# Side-chain swaps in a minibinder against molybdenum cofactor guanylyltransferase

The target was molybdenum cofactor guanylyltransferase from Acinetobacter, and the starting design was an 81-residue minibinder. All structures and binding outcomes here were computed, and none came from an assay.

Target sequence: MAIVQYSQLGALILAGGLGSRMGYQNKGLIKFGRYHLIDPVLNILKQHCAYVAISANQDIEQYSNKNVDVWADQTPWKGLGPLAGVNSSVPYFPENIQYIQVVPCDSPFINSNVIQKLFEKLKTSDALAVYAQTSSQIYPVIFQFKRAALIQLSEYLMASNKHSIRRWLSEIGAIAVNFEDDDIFINMNDMQTLNQYLPMREKLCH

Starting design: MRVDWQSVFERYRREADREYRTRDGRQNLFISLVIEAGRDSPGAREIAREFLAAVRANRGMTDAEFEALVDRFIARLEALQ

Predicted complex (target, then binder):
Amino acid sequence: MAIVQYSQLGALILAGGLGSRMGYQNKGLIKFGRYHLIDPVLNILKQHCAYVAISANQDIEQYSNKNVDVWADQTPWKGLGPLAGVNSSVPYFPENIQYIQVVPCDSPFINSNVIQKLFEKLKTSDALAVYAQTSSQIYPVIFQFKRAALIQLSEYLMASNKHSIRRWLSEIGAIAVNFEDDDIFINMNDMQTLNQYLPMREKLCH
Amino acid sequence: MRVDWQSVFERYRREADREYRTRDGRQNLFISLVIEAGRDSPGAREIAREFLAAVRANRGMTDAEFEALVDRFIARLEALQ
Repeated sequence: MAIVQYSQLGALILAGGLGSRMGYQNKGLIKFGRYHLIDPVLNILKQHCAYVAISANQDIEQYSNKNVDVWADQTPWKGLGPLAGVNSSVPYFPENIQYIQVVPCDSPFINSNVIQKLFEKLKTSDALAVYAQTSSQIYPVIFQFKRAALIQLSEYLMASNKHSIRRWLSEIGAIAVNFEDDDIFINMNDMQTLNQYLPMREKLCH
Repeated sequence: MRVDWQSVFERYRREADREYRTRDGRQNLFISLVIEAGRDSPGAREIAREFLAAVRANRGMTDAEFEALVDRFIARLEALQ
């Protein structure tokens, strides 16, 4: 089947922040088989997105070796969690980018269907954002939004001292998109989880 | 302490022309410079919020109208002092 790349879709990978709330865990550069944990995420995003960037506040040189732009948190957004990374980077994406996919660096099983289904819903909807869910739980860190929502994001970050992605998506009326399988959204939170999924790693990267 | 808002505005102009070519980039640059320079100035943050509301209320404005809005909000910041 032909790979569809969307000329107006960009992506931002959240690779950890310099905020005390999120800790300074640089999971994207943890080895996962012969690759870094972030590599399958980069691979799938480059297939569908016209622009891919990494939000990171540590190991910027190492991330730059992945041949994508790397954005650190900028004043005044520093320390405000992962949405700080969004507001520190997306305003400066190429002008043709009008929709943004956000994903964490530690969810290596995200696939084409996630990206395509979210984009089709967002593009045909009046909503400013969409996010992934299953019958069992929501995955707000896996979301897409219209670039026009950056104004609302700036207002949110200025007004609140609690800056969760889930709360922001709720405040702007984001729409959930249903998926069947929780396993595509598994993140590698610790070494036990990472080791459990290590045998599947070879299937994700070529 | 007093903020030299004209110097902040000159920095905005310089950086916007060189590095921040999208409307989103220019608006974020302006907000960032105002909050940074005005961190100890009462009311600067609220004026920055009002700027964002004004942009949202008139998304169809031309680039010239956007820059005129920036000019008006610099004048409001100067008036706080």

The binder's helix 2 and the loop before it lay along target residues T75, P76, W77, P91 and Y92. Helix 3 and the following loop met the target helix carrying A148, I151, Q152, S154, E155 and M158. Each variant was built on, and compared with, the best design so far, called the parent sequence.

## G to N at position 25

Binder G25, in helix 2, made a backbone-to-backbone hydrogen bond with target P91. The binder bearing asparagine here was predicted to engage the target far less tightly than the parent sequence.

N25 bonded to the P91 backbone and packed against P91 and Y92. Binder N28, however, left P91 and traded its hydrogen bonds to target W77 and Y92 for one to the N87 backbone. Such a close approach probably left little room for a side chain.

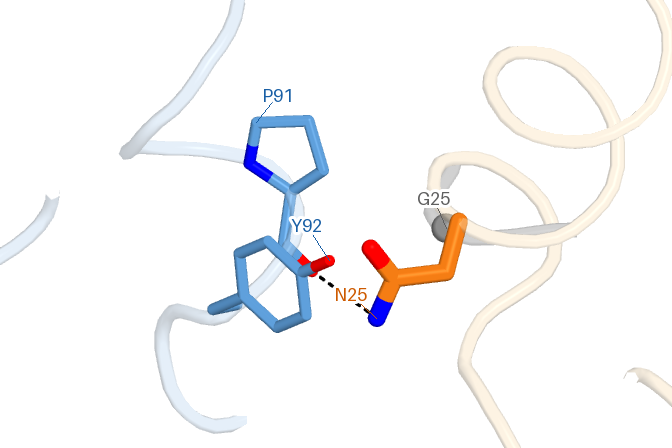
G to N at position 25 beside target P91 and Y92, with the old side chain gray, the new one orange and target residues blue. Dashes in these pictures mark polar contacts in a single prediction; the text follows the consensus of the predictions, so the two can differ.

## I to F at position 31

Binder I31, in helix 2, rested against target W77. According to the prediction, the phenylalanine variant bound far worse than the parent sequence.

It could not be placed reliably on the target. Phenylalanine is also hydrophobic, but its rigid ring may have been too bulky for the space beside W77.

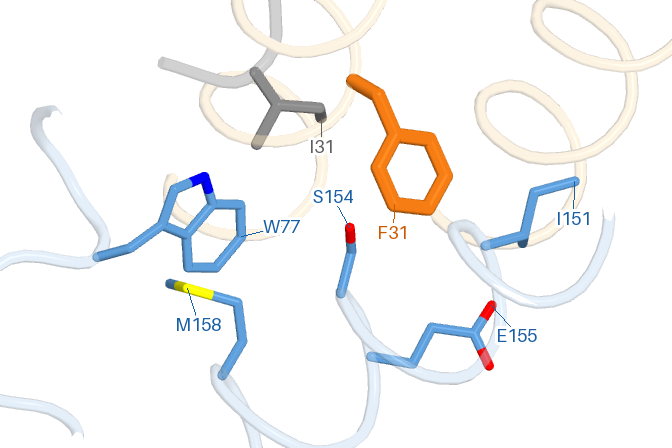
I to F at position 31, with target W77, I151, S154, E155 and M158.

## N to L at position 28, L to N at position 52, R to E at position 56

Binder N28 hydrogen-bonded to target W77 and Y92. In helix 3, L52 lay against target S154 and E155, while R56 lay along I151 and Q152 and formed a salt bridge with E155. Together, the swaps were a large predicted loss for binding.

No dependable binding arrangement emerged. Leucine could not make the side-chain hydrogen bonds, asparagine offered less hydrophobic surface, and glutamate could repel E155, but these effects could not be separated.

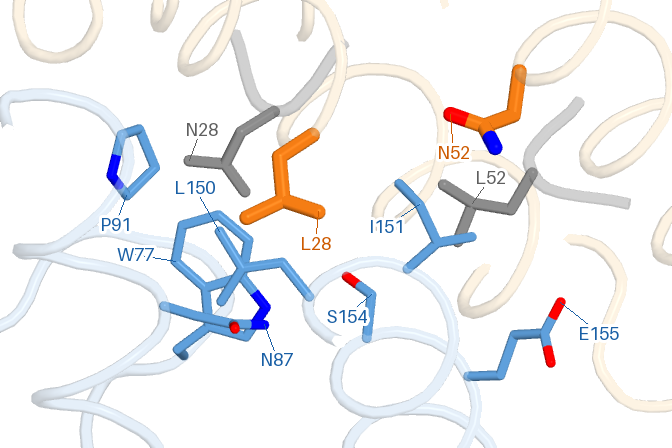
N to L at position 28 and L to N at position 52, with target W77, N87, P91, L150, I151, S154 and E155.

## I to S at position 35, L to F at position 52, R to E at position 56

Binder I35, in helix 2, touched target P76 and M158, while L52 and R56 both contacted E155. The variant showed sharply reduced predicted binding.

Its position on the target was uncertain. Charge reversal at position 56 was again a suspect, though the smaller serine or the bulkier phenylalanine could also have spoiled the packing.

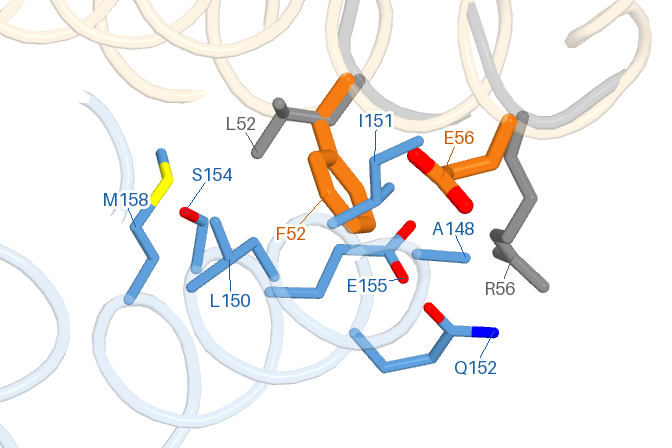
L to F at position 52 and R to E at position 56, overlaid on the parent sequence's placement, with target A148, L150, I151, Q152, S154, E155 and M158.

## R to H at position 59

Binder R59, in the loop after helix 3, hydrogen-bonded to target Q152 and the A148 backbone. With histidine, the binder was expected to hold the target much less tightly than the parent sequence did.

H59 made no lasting contact, the binder shifted, and its S32 lost a hydrogen bond to the target T75 backbone. Histidine was probably too short to anchor this end.

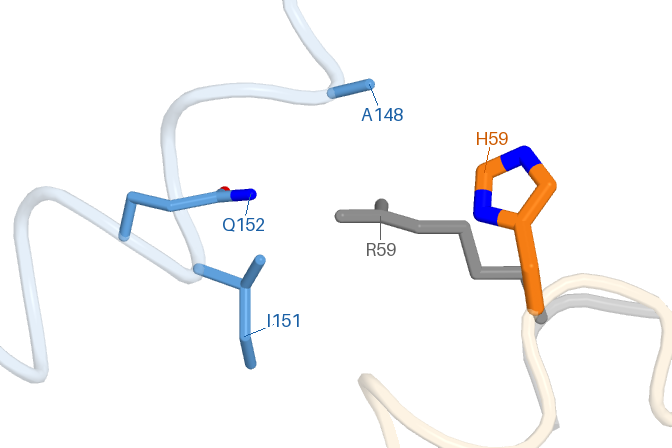
R to H at position 59, with target A148, I151 and Q152.

## Q to E at position 27

Binder Q27, in helix 2, only grazed target I151. The prediction had the glutamate variant binding far worse than the parent sequence.

E27 made the same faint contact, and binder S32 lost its bond to the target T75 backbone. A negative charge beside hydrophobic I151 may have been costly, but the contacts did not explain so large a drop.

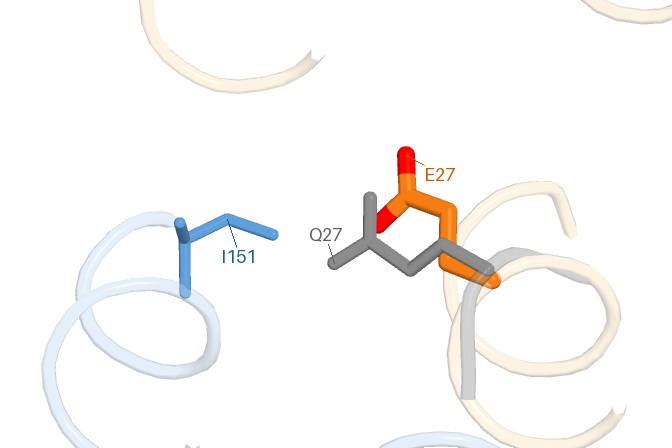
Q to E at position 27, beside target I151.

## A to M at position 48

Binder A48, in helix 3, lay just within reach of target M158. The methionine swap was roughly neutral for predicted binding, and the parent sequence was retained.

M48 still only brushed M158, and binder Y20 lost contact with target Y92. The longer side chain apparently found no useful surface to bury.

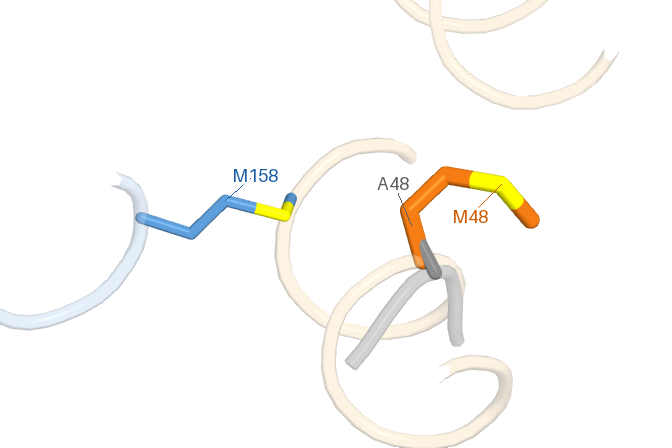
A to M at position 48, beside target M158.

## T to S at position 22

Binder T22, in the loop before helix 2, hydrogen-bonded to the target P91 backbone and touched E95. The serine variant showed essentially unchanged predicted binding and was not carried forward.

S22 kept both interactions, suggesting that the shared hydroxyl mattered more than threonine's methyl group.

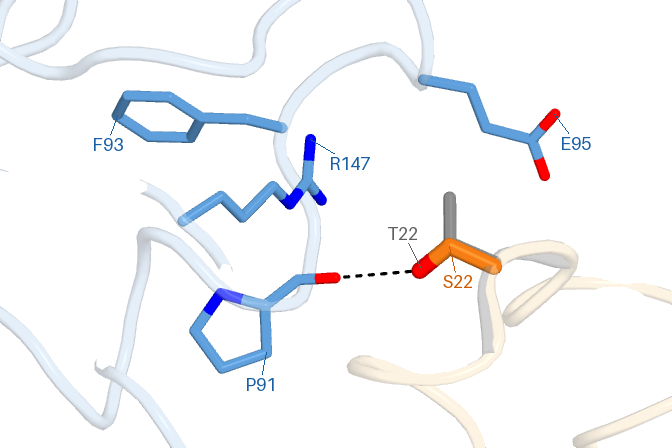
T to S at position 22, with target P91, F93, E95 and R147.

## T to N at position 22, S to P at position 32, R to L at position 56

Binder T22 and S32 bonded to the target backbone at P91 and T75, respectively, and R56 paired with E155. The binder bearing these swaps was modelled as engaging the target far less tightly than the parent sequence.

No trustworthy complex resulted. Proline could have distorted helix 2, leucine could not form the salt bridge, and asparagine replaced a hydroxyl with a larger amide. No single swap could be blamed.

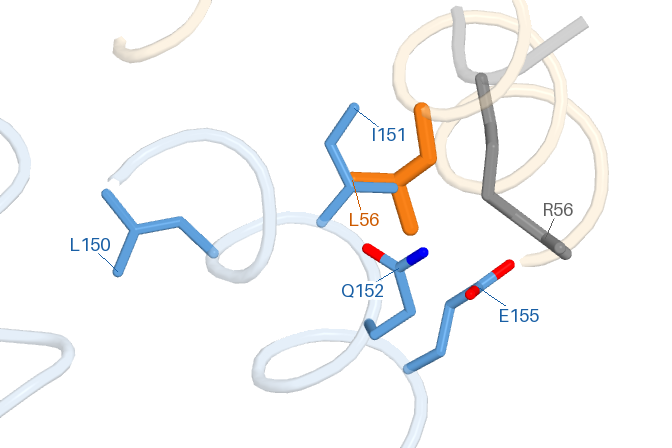
R to L at position 56, overlaid on the parent sequence's placement, with target L150, I151, Q152 and E155.

## D to S at position 24, N to Q at position 28, E to D at position 36

In helix 2, binder D24 touched target P91 and L150 and formed a salt bridge with R147. N28 bonded to W77 and Y92, and E36 rested on T75. According to the prediction, this variant bound better and became the parent sequence.

S24 hydrogen-bonded to target R147 and the P91 backbone. Q28 bonded to S154 and the N87 backbone while packing against P91 and Y92, and D36 stayed on T75. Binder S32 switched its hydrogen bond from T75 to W77, and I35 replaced I31 against that ring. Glutamine's extra reach may have helped link the two target patches, but credit belonged to the swaps jointly.

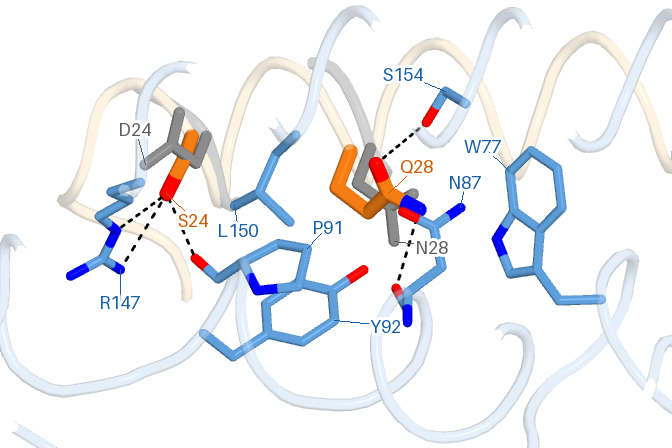
N to Q at position 28 and D to S at position 24, with target W77, N87, P91, Y92, R147, L150 and S154.

## R to Y at position 56

Binder R56 still lay along target I151 and Q152 and paired with E155. The tyrosine swap was a large loss for predicted binding.

The variant found no reliable placement. This swap isolated position 56 and, consistent with the earlier glutamate and leucine variants, suggested a need for a long, positively charged side chain opposite E155.

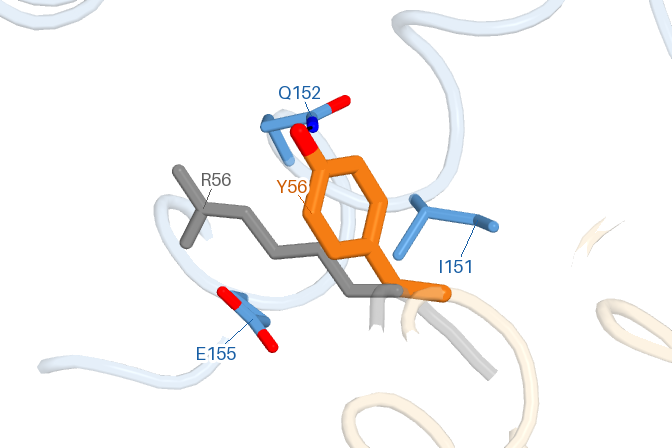
R to Y at position 56, with target I151, Q152 and E155.

## A to H at position 53

Binder A53, in helix 3, had only marginal contact with target E155. The histidine variant showed greatly reduced predicted binding.

H53 hardly touched E155 either, while binder Q28 lost its bond to the target N87 backbone and R59 lost its bond to Q152. The ring may have nudged the binder, though its own contacts gave no clear explanation.

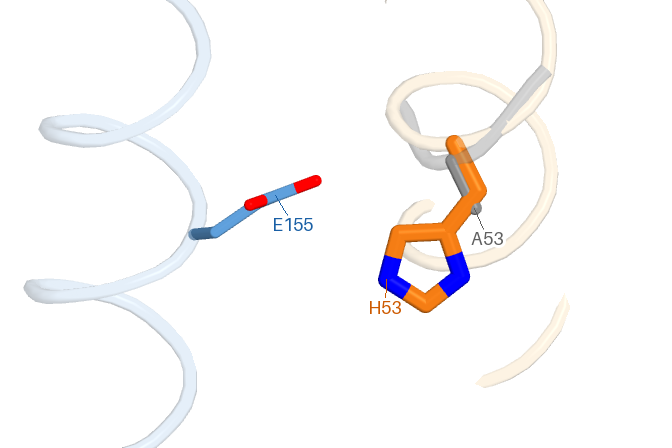
A to H at position 53, beside target E155.

## L to T at position 29

Binder L29, in helix 2, made glancing contact with target Y92. The binder bearing threonine was predicted to engage the target more tightly and became the parent sequence.

T29 hydrogen-bonded to Y92 through both backbone and side chain. Binder I31 returned to target W77, S32 bonded to Q74 and R45 packed against M158, while D36 left T75. A small hydroxyl-bearing residue probably suited the tyrosine's polar edge better than leucine had.

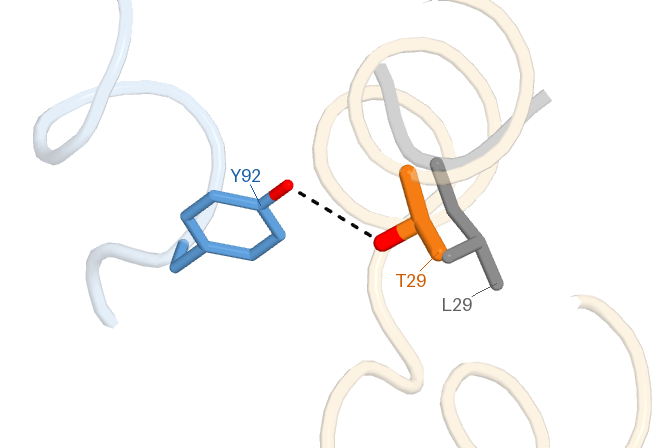
L to T at position 29, beside target Y92.

## Q to T at position 27

Binder Q27 still only skimmed target I151. According to the prediction, the threonine variant bound better than the parent sequence, which it replaced.

T27 had no persistent target contact. Binder Q28 gained packing against target W77 and D36 returned to T75, while S32 lost its bond to Q74. The benefit was probably indirect: a short, neutral residue may have let helix 2 settle better than glutamine or glutamate did.

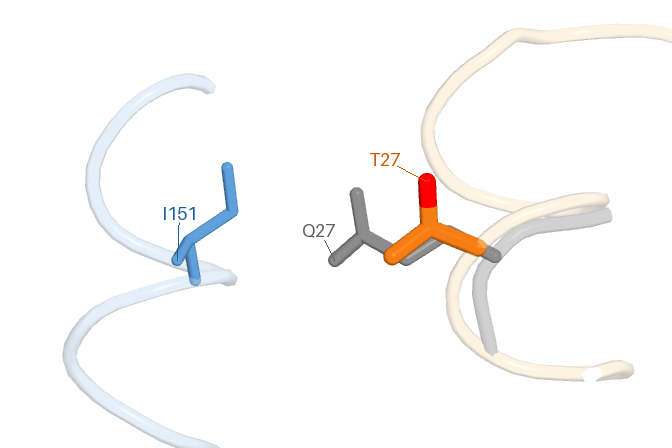
Q to T at position 27, near target I151.

## S to M at position 32

Binder S32 hydrogen-bonded to target W77. The methionine swap was computed to be a large loss for binding.

The model could not settle on a bound arrangement. Methionine removed the hydroxyl and probably crowded the target loop. The proline in the earlier combined variant had also lacked that hydroxyl.

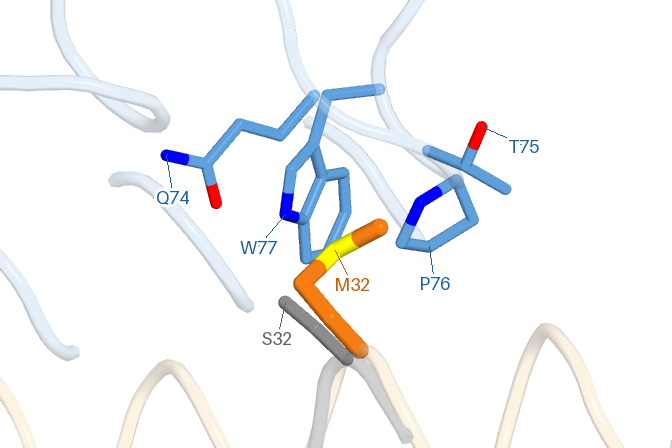
S to M at position 32, overlaid on the parent sequence's placement, with target Q74, T75, P76 and W77.

## The resulting design

The best design carried D to S at position 24, Q to T at position 27, N to Q at position 28, L to T at position 29 and E to D at position 36, all in helix 2. It was predicted to bind far better than the starting design, and its interface was modelled with confidence.

Final sequence: MRVDWQSVFERYRREADREYRTRSGRTQTFISLVIDAGRDSPGAREIAREFLAAVRANRGMTDAEFEALVDRFIARLEALQ

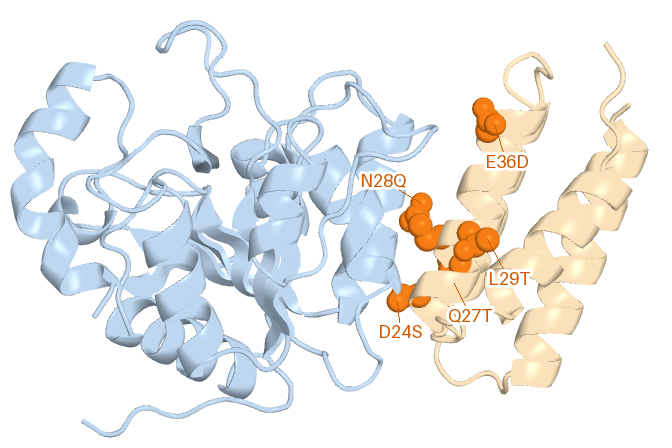
The whole final complex, with the target pale blue, the binder pale orange and side chains that differ from the start as orange spheres.

## What this target wants from a binder

Around target P91 and Y92, the predictions favored small binder residues: serine or threonine at 22, glycine at 25 and threonine at 29. Serine at 24 and glutamine at 28 were favored as part of a combined swap, with Q28 ultimately bonding to target W77, N87 and S154. Beside W77, they favored isoleucine at 31 and serine at 32. Position 27 did best short and uncharged.

Along the target helix, the favored design kept hydrophobic I35, L52 and V55 against M158 or I151, though none was tested alone. R45 and R49 also lay against M158. Arginine was favored at 56, opposite E155, and at 59, reaching A148 and Q152.

The predictions argued against replacing the arginine at 56 or 59, adding bulk at 25, 31, 32 or 53, and placing negative charge at 27. Even positions that scarcely touched the target could change predicted binding substantially.